# Nanobody variants against a YtxH domain-containing protein

The target was a YtxH domain-containing protein.

Target sequence: MASIRDLKKNVNDVLGNIIDAVYIVEATSGNKVSKEGEKIIDDAIGTFDELITKINQKKVENRKAHLKEVRDDLEKKATALVEKVNALGE

Starting nanobody, numbered sequentially along the chain: EVQLVESGGGLVKPGGSLRLSCAASGRTSSIRNMAWFRQAPGKEREFVSAIAKYGNPKYADSVKGRFTISRDNAKNSLYLQMNSLRAEDTAVYYCAASEDVGEVELPEGFDYWGQGTLVTVSS

This is the structural model for those sequences.
Amino acid sequence: MASIRDLKKNVNDVLGNIIDAVYIVEATSGNKVSKEGEKIIDDAIGTFDELITKINQKKVENRKAHLKEVRDDLEKKATALVEKVNALGE
Amino acid sequence: EVQLVESGGGLVKPGGSLRLSCAASGRTSSIRNMAWFRQAPGKEREFVSAIAKYGNPKYADSVKGRFTISRDNAKNSLYLQMNSLRAEDTAVYYCAASEDVGEVELPEGFDYWGQGTLVTVSS
């Protein structure tokens, strides 16, 4: 149970930090959040909901492998989102 | 821990306006999402509007174009401007706040709740 709670917190922190970064980048340009920024935020929210749903699955054959899959998925999706945030700042 | 206190409710005639306020105190820096929900007698609590720390507001279809949510991060306050009020808007309105980035249209997504403020729309 502690590892599940820790994973949920990590998912929230990682995706929340990405959302915060969008707002910071776009606020320094003096503008409202762009269409591109909004899509990044929406994708981050969707990723959060998807991963929390996966973590909460009750009937899994191998829980350790399942949670590792969630961590790997978070890393892949978060990396892609960070790249998009970096593109906003160019 | 976060405390939320609503104000601004009252009796108003159909077509009228009210502005609700919600003051947040405590560890307010941890708040990501804030929202208004409402509950009419005998009904379940329903989503009205939500707004993130930064970002565009969301509205229930039944209030789009009539209600405007806003948030003052410096004052840790949430507002709901309600215009063109109708009898079906009569309810106790609740301020809610969440530390999570997830879905904002369900009450289960919110960690903190105010006591509610009554809005009555009646002739």
């Amino acid at each position: 149970m502690a590892s599940i709670r820790d994973l949920k917190k990590n998912v929230n922190d990682v995706l929340g930090n990405i959302i915060d970064a969008v707002y910071i980048v776009e606020a320094t340009s003096g503008n409202k959040v762009s269409k591109e920024g909004e899509k990044i935020i929406d994708d981050a929210i969707g990723t959060f909901d998807e991963l929390i749903t996966k973590i909460n699955q009750k009937k899994v054959e191998n829980r350790k492998a399942h949670l590792k899959e969630v961590r790997d998925d978070l890393e892949k999706k978060a990396t892609a989102l960070v790249e998009k945030v970096n593109a906003l700042g160019e | 821990e976060v405390q939320l206190v609503e104000s601004g409710g009252g009796l108003v005639k159909p077509g009228g306006s009210l502005r609700l306020s919600c003051a947040a105190s405590g560890r307010t820096s941890s708040i990501r999402n804030m929202a208004w929900f409402r509950q009419a007698p005998g009904k379940e609590r329903e989503f009205v509007s939500a707004i993130a720390k930064y970002g565009n507001p969301k509205y229930a279809d039944s209030v789009k174009g009539r209600f405007t949510i806003s948030r003052d991060n410096a004052k840790n306050s949430l507002y709901l401007q309600m215009n063109s009020l109708r009898a079906e808007d009569t309810a106790v309105y609740y301020c809610a706040a969440s530390e999570d980035v997830g879905e904002v249209e369900l009450p289960e997504g919110f960690d903190y709740w105010g006591q509610g403020t009554l809005v009555t729309v009646s002739s």

All structures and binding effects here were computed, and only experiments could confirm them.

## The nanobody's CDR loops

Our first design was G55P+V101P, with one proline in the nanobody's CDR2 and one in CDR3. The starting nanobody had no reliable placement on the target, so its residues had no contacts to report. The result was a predicted loss. The variant could not be placed either, which left the cause open.

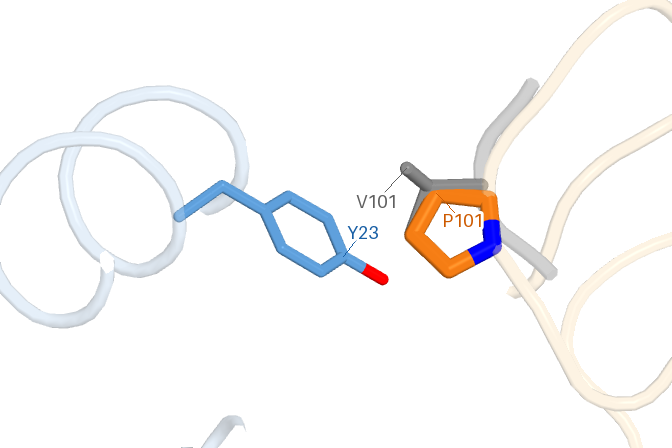
V101P near target Y23, with the old binder laid onto the new pose, the old side chain gray, the new one orange and the target blue. Dashes in these pictures mark polar contacts in a single prediction; only those that persist from model to model count as bonds in the text.

Again from the start, Y54M+E99F+G102S removed a CDR2 ring, traded a CDR3 acid for a ring and replaced a flexible glycine. This was computed to be unfavorable, and no dependable pose emerged to tell us why.

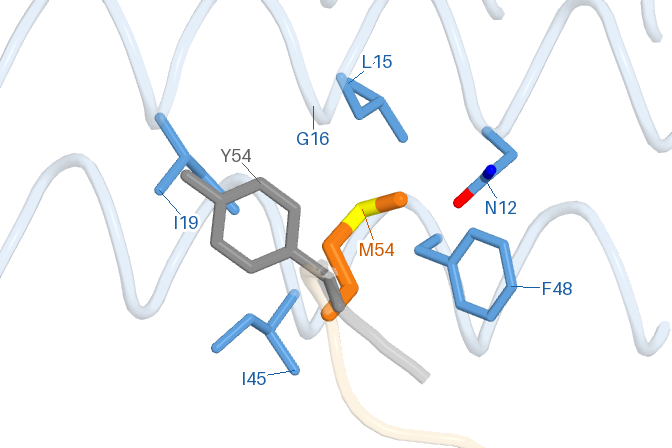
Y54M, with the old binder overlaid on the new pose, near target L15, I19 and F48.

R32S+N56S shortened a CDR1 arginine and a CDR2 asparagine, neither with known partners. The pair was predicted to diminish binding. Once more there were no contacts to interpret, and the start remained the working design.

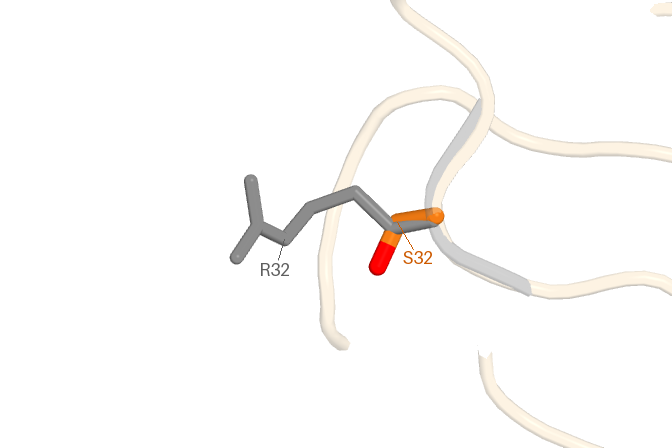
R32S, with the old binder overlaid on the new pose and no target residue near enough to draw.

Next, G55D+D100T+E103H added an acid to CDR2 and took two out of CDR3. The modelled interface improved greatly, and this became the working design. Now we had a defined pose: the binder's T100 rested against the target's N12 and F48, and the backbone of H103 hydrogen-bonded to target D49, while D55 had no consistent partner. Less negative charge near D49 may have helped, though no single change could take the credit.

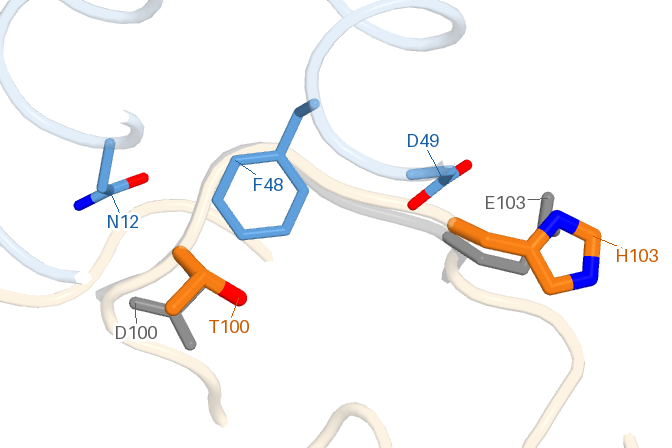
D100T+E103H with target N12, F48 and D49.

## Around the target's D20 and Y23

R32F+Y54R altered two partners of the target's D20. The binder's R32 had formed a salt bridge with it and lain against target G16, while Y54 had hydrogen-bonded to it and leaned on both D20 and target Y23. The modelled interface deteriorated. F32 now touched target I19, and R54 bridged to D20 while staying against Y23. Apparently, moving the positive charge did not make up for the original arrangement.

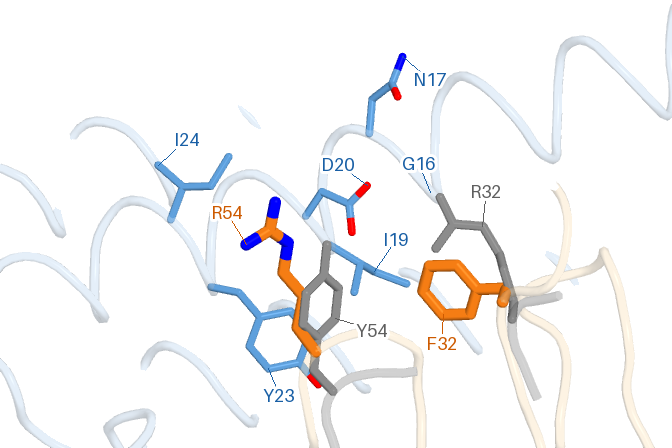
R32F+Y54R with target G16, I19, D20 and Y23.

Y54K+H103Y replaced that same tyrosine, along with the histidine whose backbone bonded to target D49. It came out as a predicted loss. K54 still met target Y23 but no longer engaged D20, whereas Y103 kept the backbone bond, which needs no particular side chain. The missing D20 contact seemed the likelier cost.

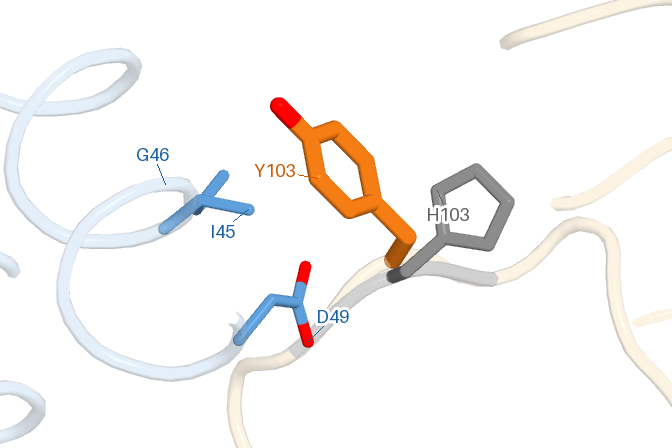
H103Y beside target I45, G46 and D49.

Then came K53M+V101Y. The binder's K53 had only grazed target D20, but V101 had nestled against target I19 and F48, with its backbone bonded to N12. These changes were predicted to diminish binding sharply, and the nanobody could no longer be placed reliably. Tyrosine may have been too bulky for the valine's site, and removing a positive charge near D20 may have compounded that.

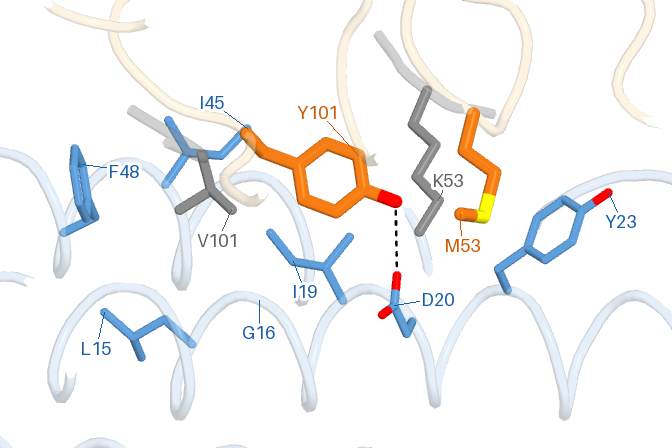
K53M+V101Y with target I19, D20, Y23 and F48.

## Around the target's N12, I19 and F48

N56V+T100V+V101I made three side chains more hydrophobic. The binder's N56 had brushed target Y23, T100 had touched N12 and F48, and V101 had occupied its site by I19 and F48. The combination was computed to be unfavorable. V56 settled against Y23, and V100 and I101 kept their predecessors' partners, so the contacts did not explain the result.

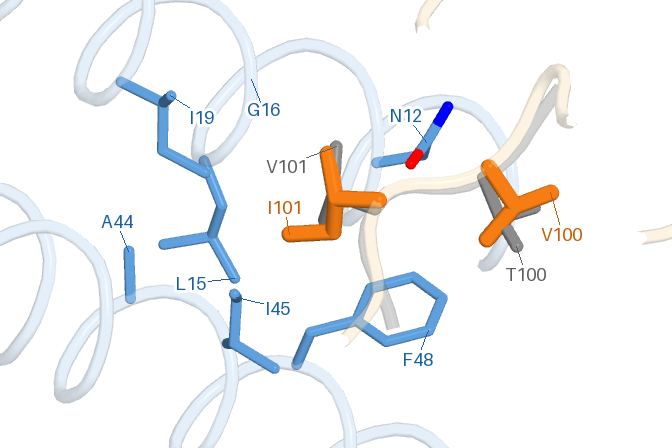
T100V+V101I with target N12, I19, I45 and F48.

V101N+H103V put a polar amide at the valine's hydrophobic site and a branched side chain where the backbone met target D49. The predicted loss was large, and no trustworthy pose remained. Burying an amide without hydrogen-bond partners is costly, which offered one plausible reason.

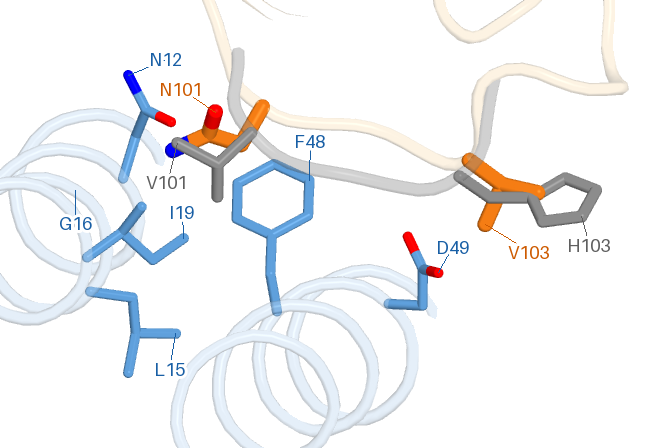
V101N+H103V laid onto the earlier pose, near target N12, I19, F48 and D49.

With Y54H+V101M, the ring facing target D20 and Y23 shrank, and the side chain facing I19 and F48 lengthened. Here the modelled interface deteriorated. Yet H54 still hydrogen-bonded to D20 and lay against Y23, adding a backbone bond to the latter. M101 kept the valine's contacts and also pressed on target N12 and L15. The cause was unclear, but reaching more partners had not been enough.

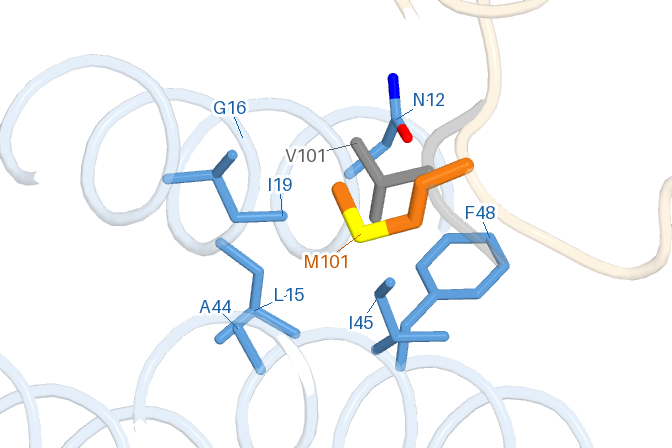
V101M among target N12, L15, I19 and F48.

## CDR2 and CDR3 along the target's helices

N56R+T100K introduced two positive charges, where the asparagine had skimmed target Y23 and the threonine had met N12 and F48. This was predicted to boost binding, and both changes entered the working design. R56 formed salt bridges with target E38 and D42 and lay against I41, while K100 touched only F48. Arginine's long reach to those acids was the likely benefit, although neither change was tried alone.

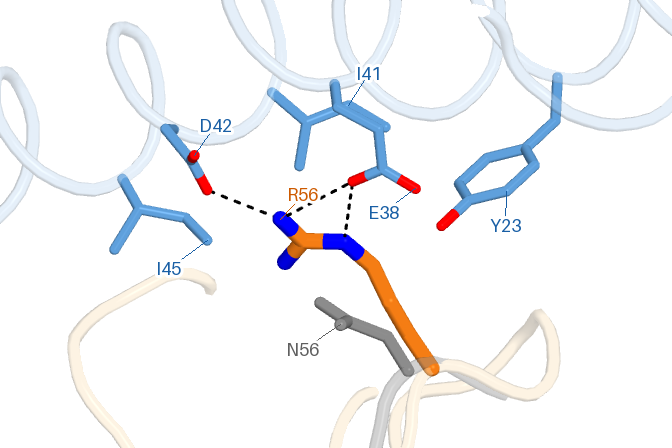
N56R with target Y23, E38, I41 and D42.

R56K+H103R exchanged that bridging arginine for lysine. It also replaced H103, which by now rested on target D49 and bonded to it through both backbone and side chain. The outcome was a predicted loss. R103 made a salt bridge with D49, but K56 scarcely reached target Y23 and E38, and the binder's Y54 lost its hydrogen bond to D20. Charge alone seemed insufficient at position 56, perhaps because arginine's broad guanidinium group spans two acids more easily.

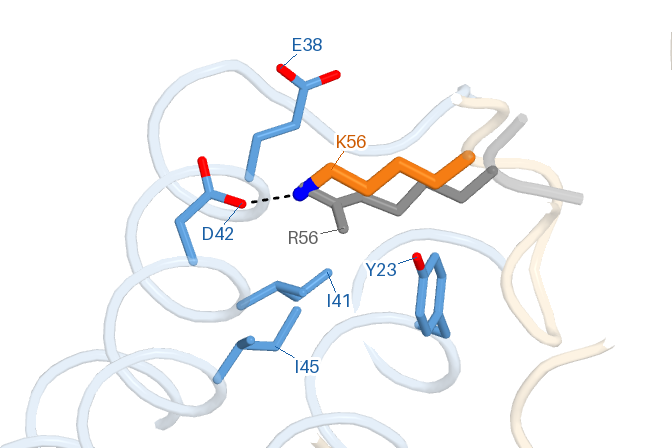
R56K with target Y23, E38, I41 and D42.

K100N+V101Q+H103Y stayed within CDR3. On the target, K100 had touched F48, H103 had held D49, and V101 had contacted I19, I45 and F48 while bonding to N12. The modelled interface deteriorated severely, leaving no dependable pose. As with asparagine earlier, a polar amide at position 101 was a reasonable suspect.

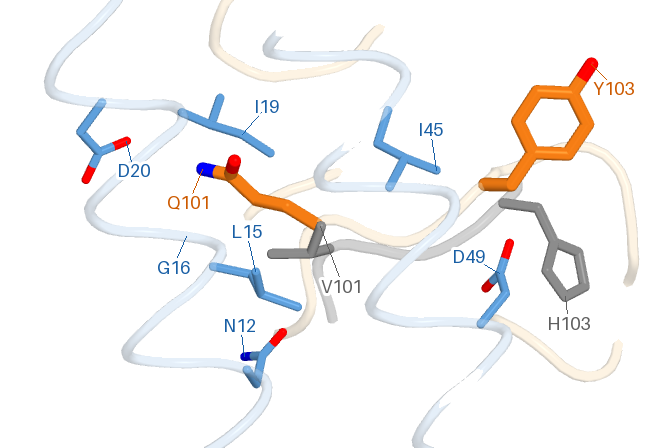
V101Q+H103Y laid onto the earlier pose, near target N12, I19, I45 and D49.

R56K+V101Y+G102M removed the arginine bridging target E38 and D42, enlarged the valine, and added a side chain at G102, which had lightly touched target I45, F48 and D49. It was computed to be strongly unfavorable. With no reliable placement, we could only infer that a crowded CDR3 had added to the loss of the arginine.

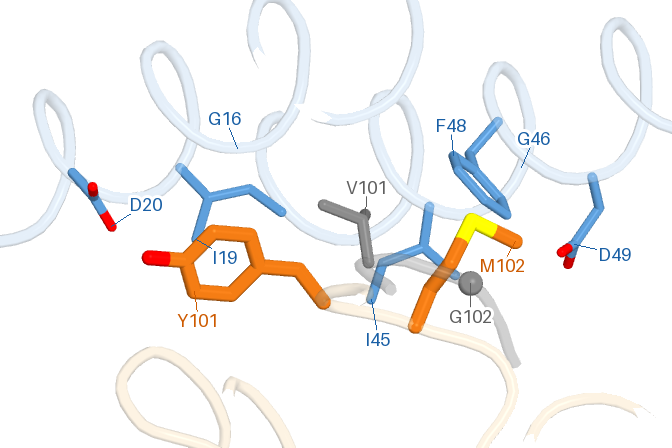
V101Y+G102M laid onto the earlier pose, near target I19, I45, F48 and D49.

## Across the three loops

R32V+V101A+G102L shrank the valine in the hydrophobic site and enlarged the neighboring glycine. It also removed R32, which had paired with target D20 and both touched G16 and bonded to its backbone. A large predicted loss followed, and the pose became uncertain. A missing salt bridge, an underfilled site and crowding at position 102 could each have contributed.

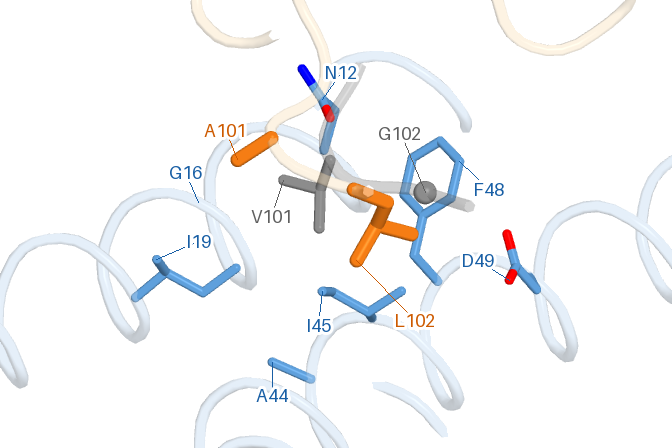
V101A+G102L laid onto the earlier pose, near target I19, I45 and F48.

R32E+R56K changed the arginine facing target D20 and the one facing E38 and D42. The pair was predicted to diminish binding greatly. No clear pose survived, even with the CDR3 sequence untouched. Glutamate was probably repelled by D20, and lysine may again have been a poor substitute at position 56.

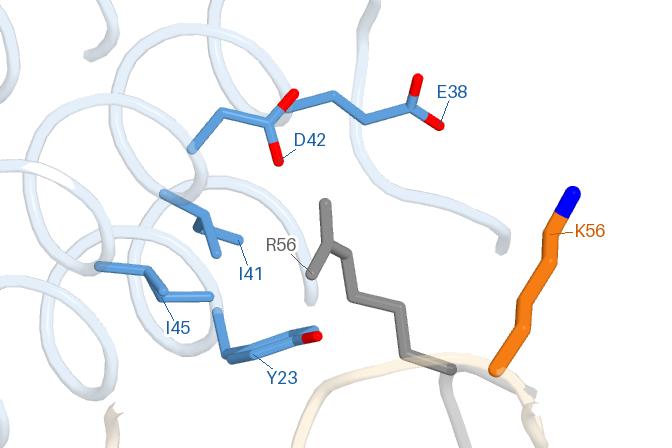
R56K near target E38, I41, D42 and I45.

A52D+K100D introduced two acids, replacing an alanine with no stable target contact and the lysine resting on target F48. The predicted gain was large, and both changes were kept. D52 had no steady partner either, and D100, a return to the starting residue, still touched F48. The differences lay elsewhere: the binder's Y54 now met target I19, while H103 reached I52 and bonded to the backbone of D49, giving up its side-chain-to-side-chain bond there. The loops may have settled differently, but the changed residues' own contacts did not explain the gain.

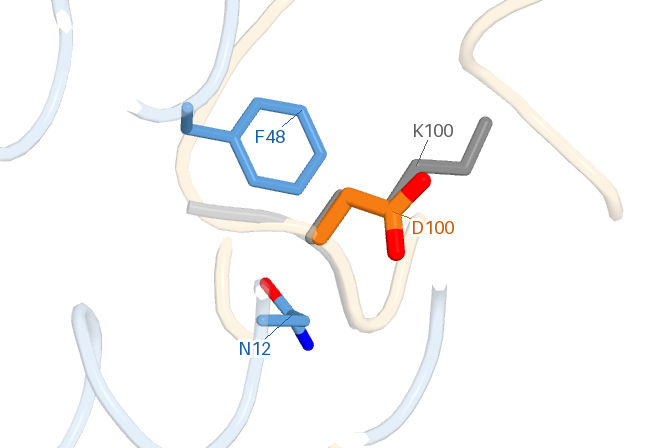
K100D with target N12 and F48.

## The interface as a whole

That design ranked best overall, with a confidently modelled interface and a large predicted gain over the start. Its net changes were A52D+G55D+N56R+E103H.

Final sequence: EVQLVESGGGLVKPGGSLRLSCAASGRTSSIRNMAWFRQAPGKEREFVSAIDKYDRPKYADSVKGRFTISRDNAKNSLYLQMNSLRAEDTAVYYCAASEDVGHVELPEGFDYWGQGTLVTVSS

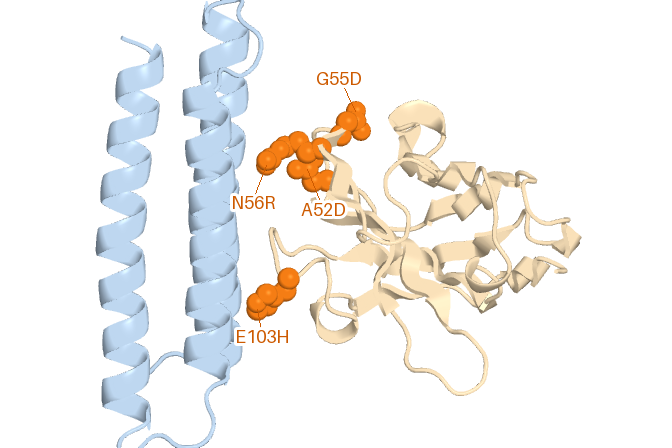
The final complex, with the target pale blue, the binder pale orange and side chains that differ from the start as orange spheres.

So what did this target want? The predictions favored a compact hydrophobic contact surrounded by partners for the target's acids. In the binder's CDR3, that meant valine at 101 against target I19 and F48, backbone bonds from E99 and V101 to N12, and D100 beside F48. Glycine stayed at 102, and histidine at 103 bonded to target D49 while touching F48 and I52.

In the other loops, the predictions favored the basic R32 and K53 paired with target D20, and a tyrosine at 54 that bonded to D20 and covered I19 and Y23. Position 56 did best with arginine reaching target E38 and D42.

The things to avoid were larger, smaller or polar residues at 101, bulk at 102, and replacing R32, Y54 or R56, with the caution that every change was tried alongside others. Positive charge appeared useful where it met a target acid with suitable geometry, while the best design carried aspartates at 52, 55 and 100.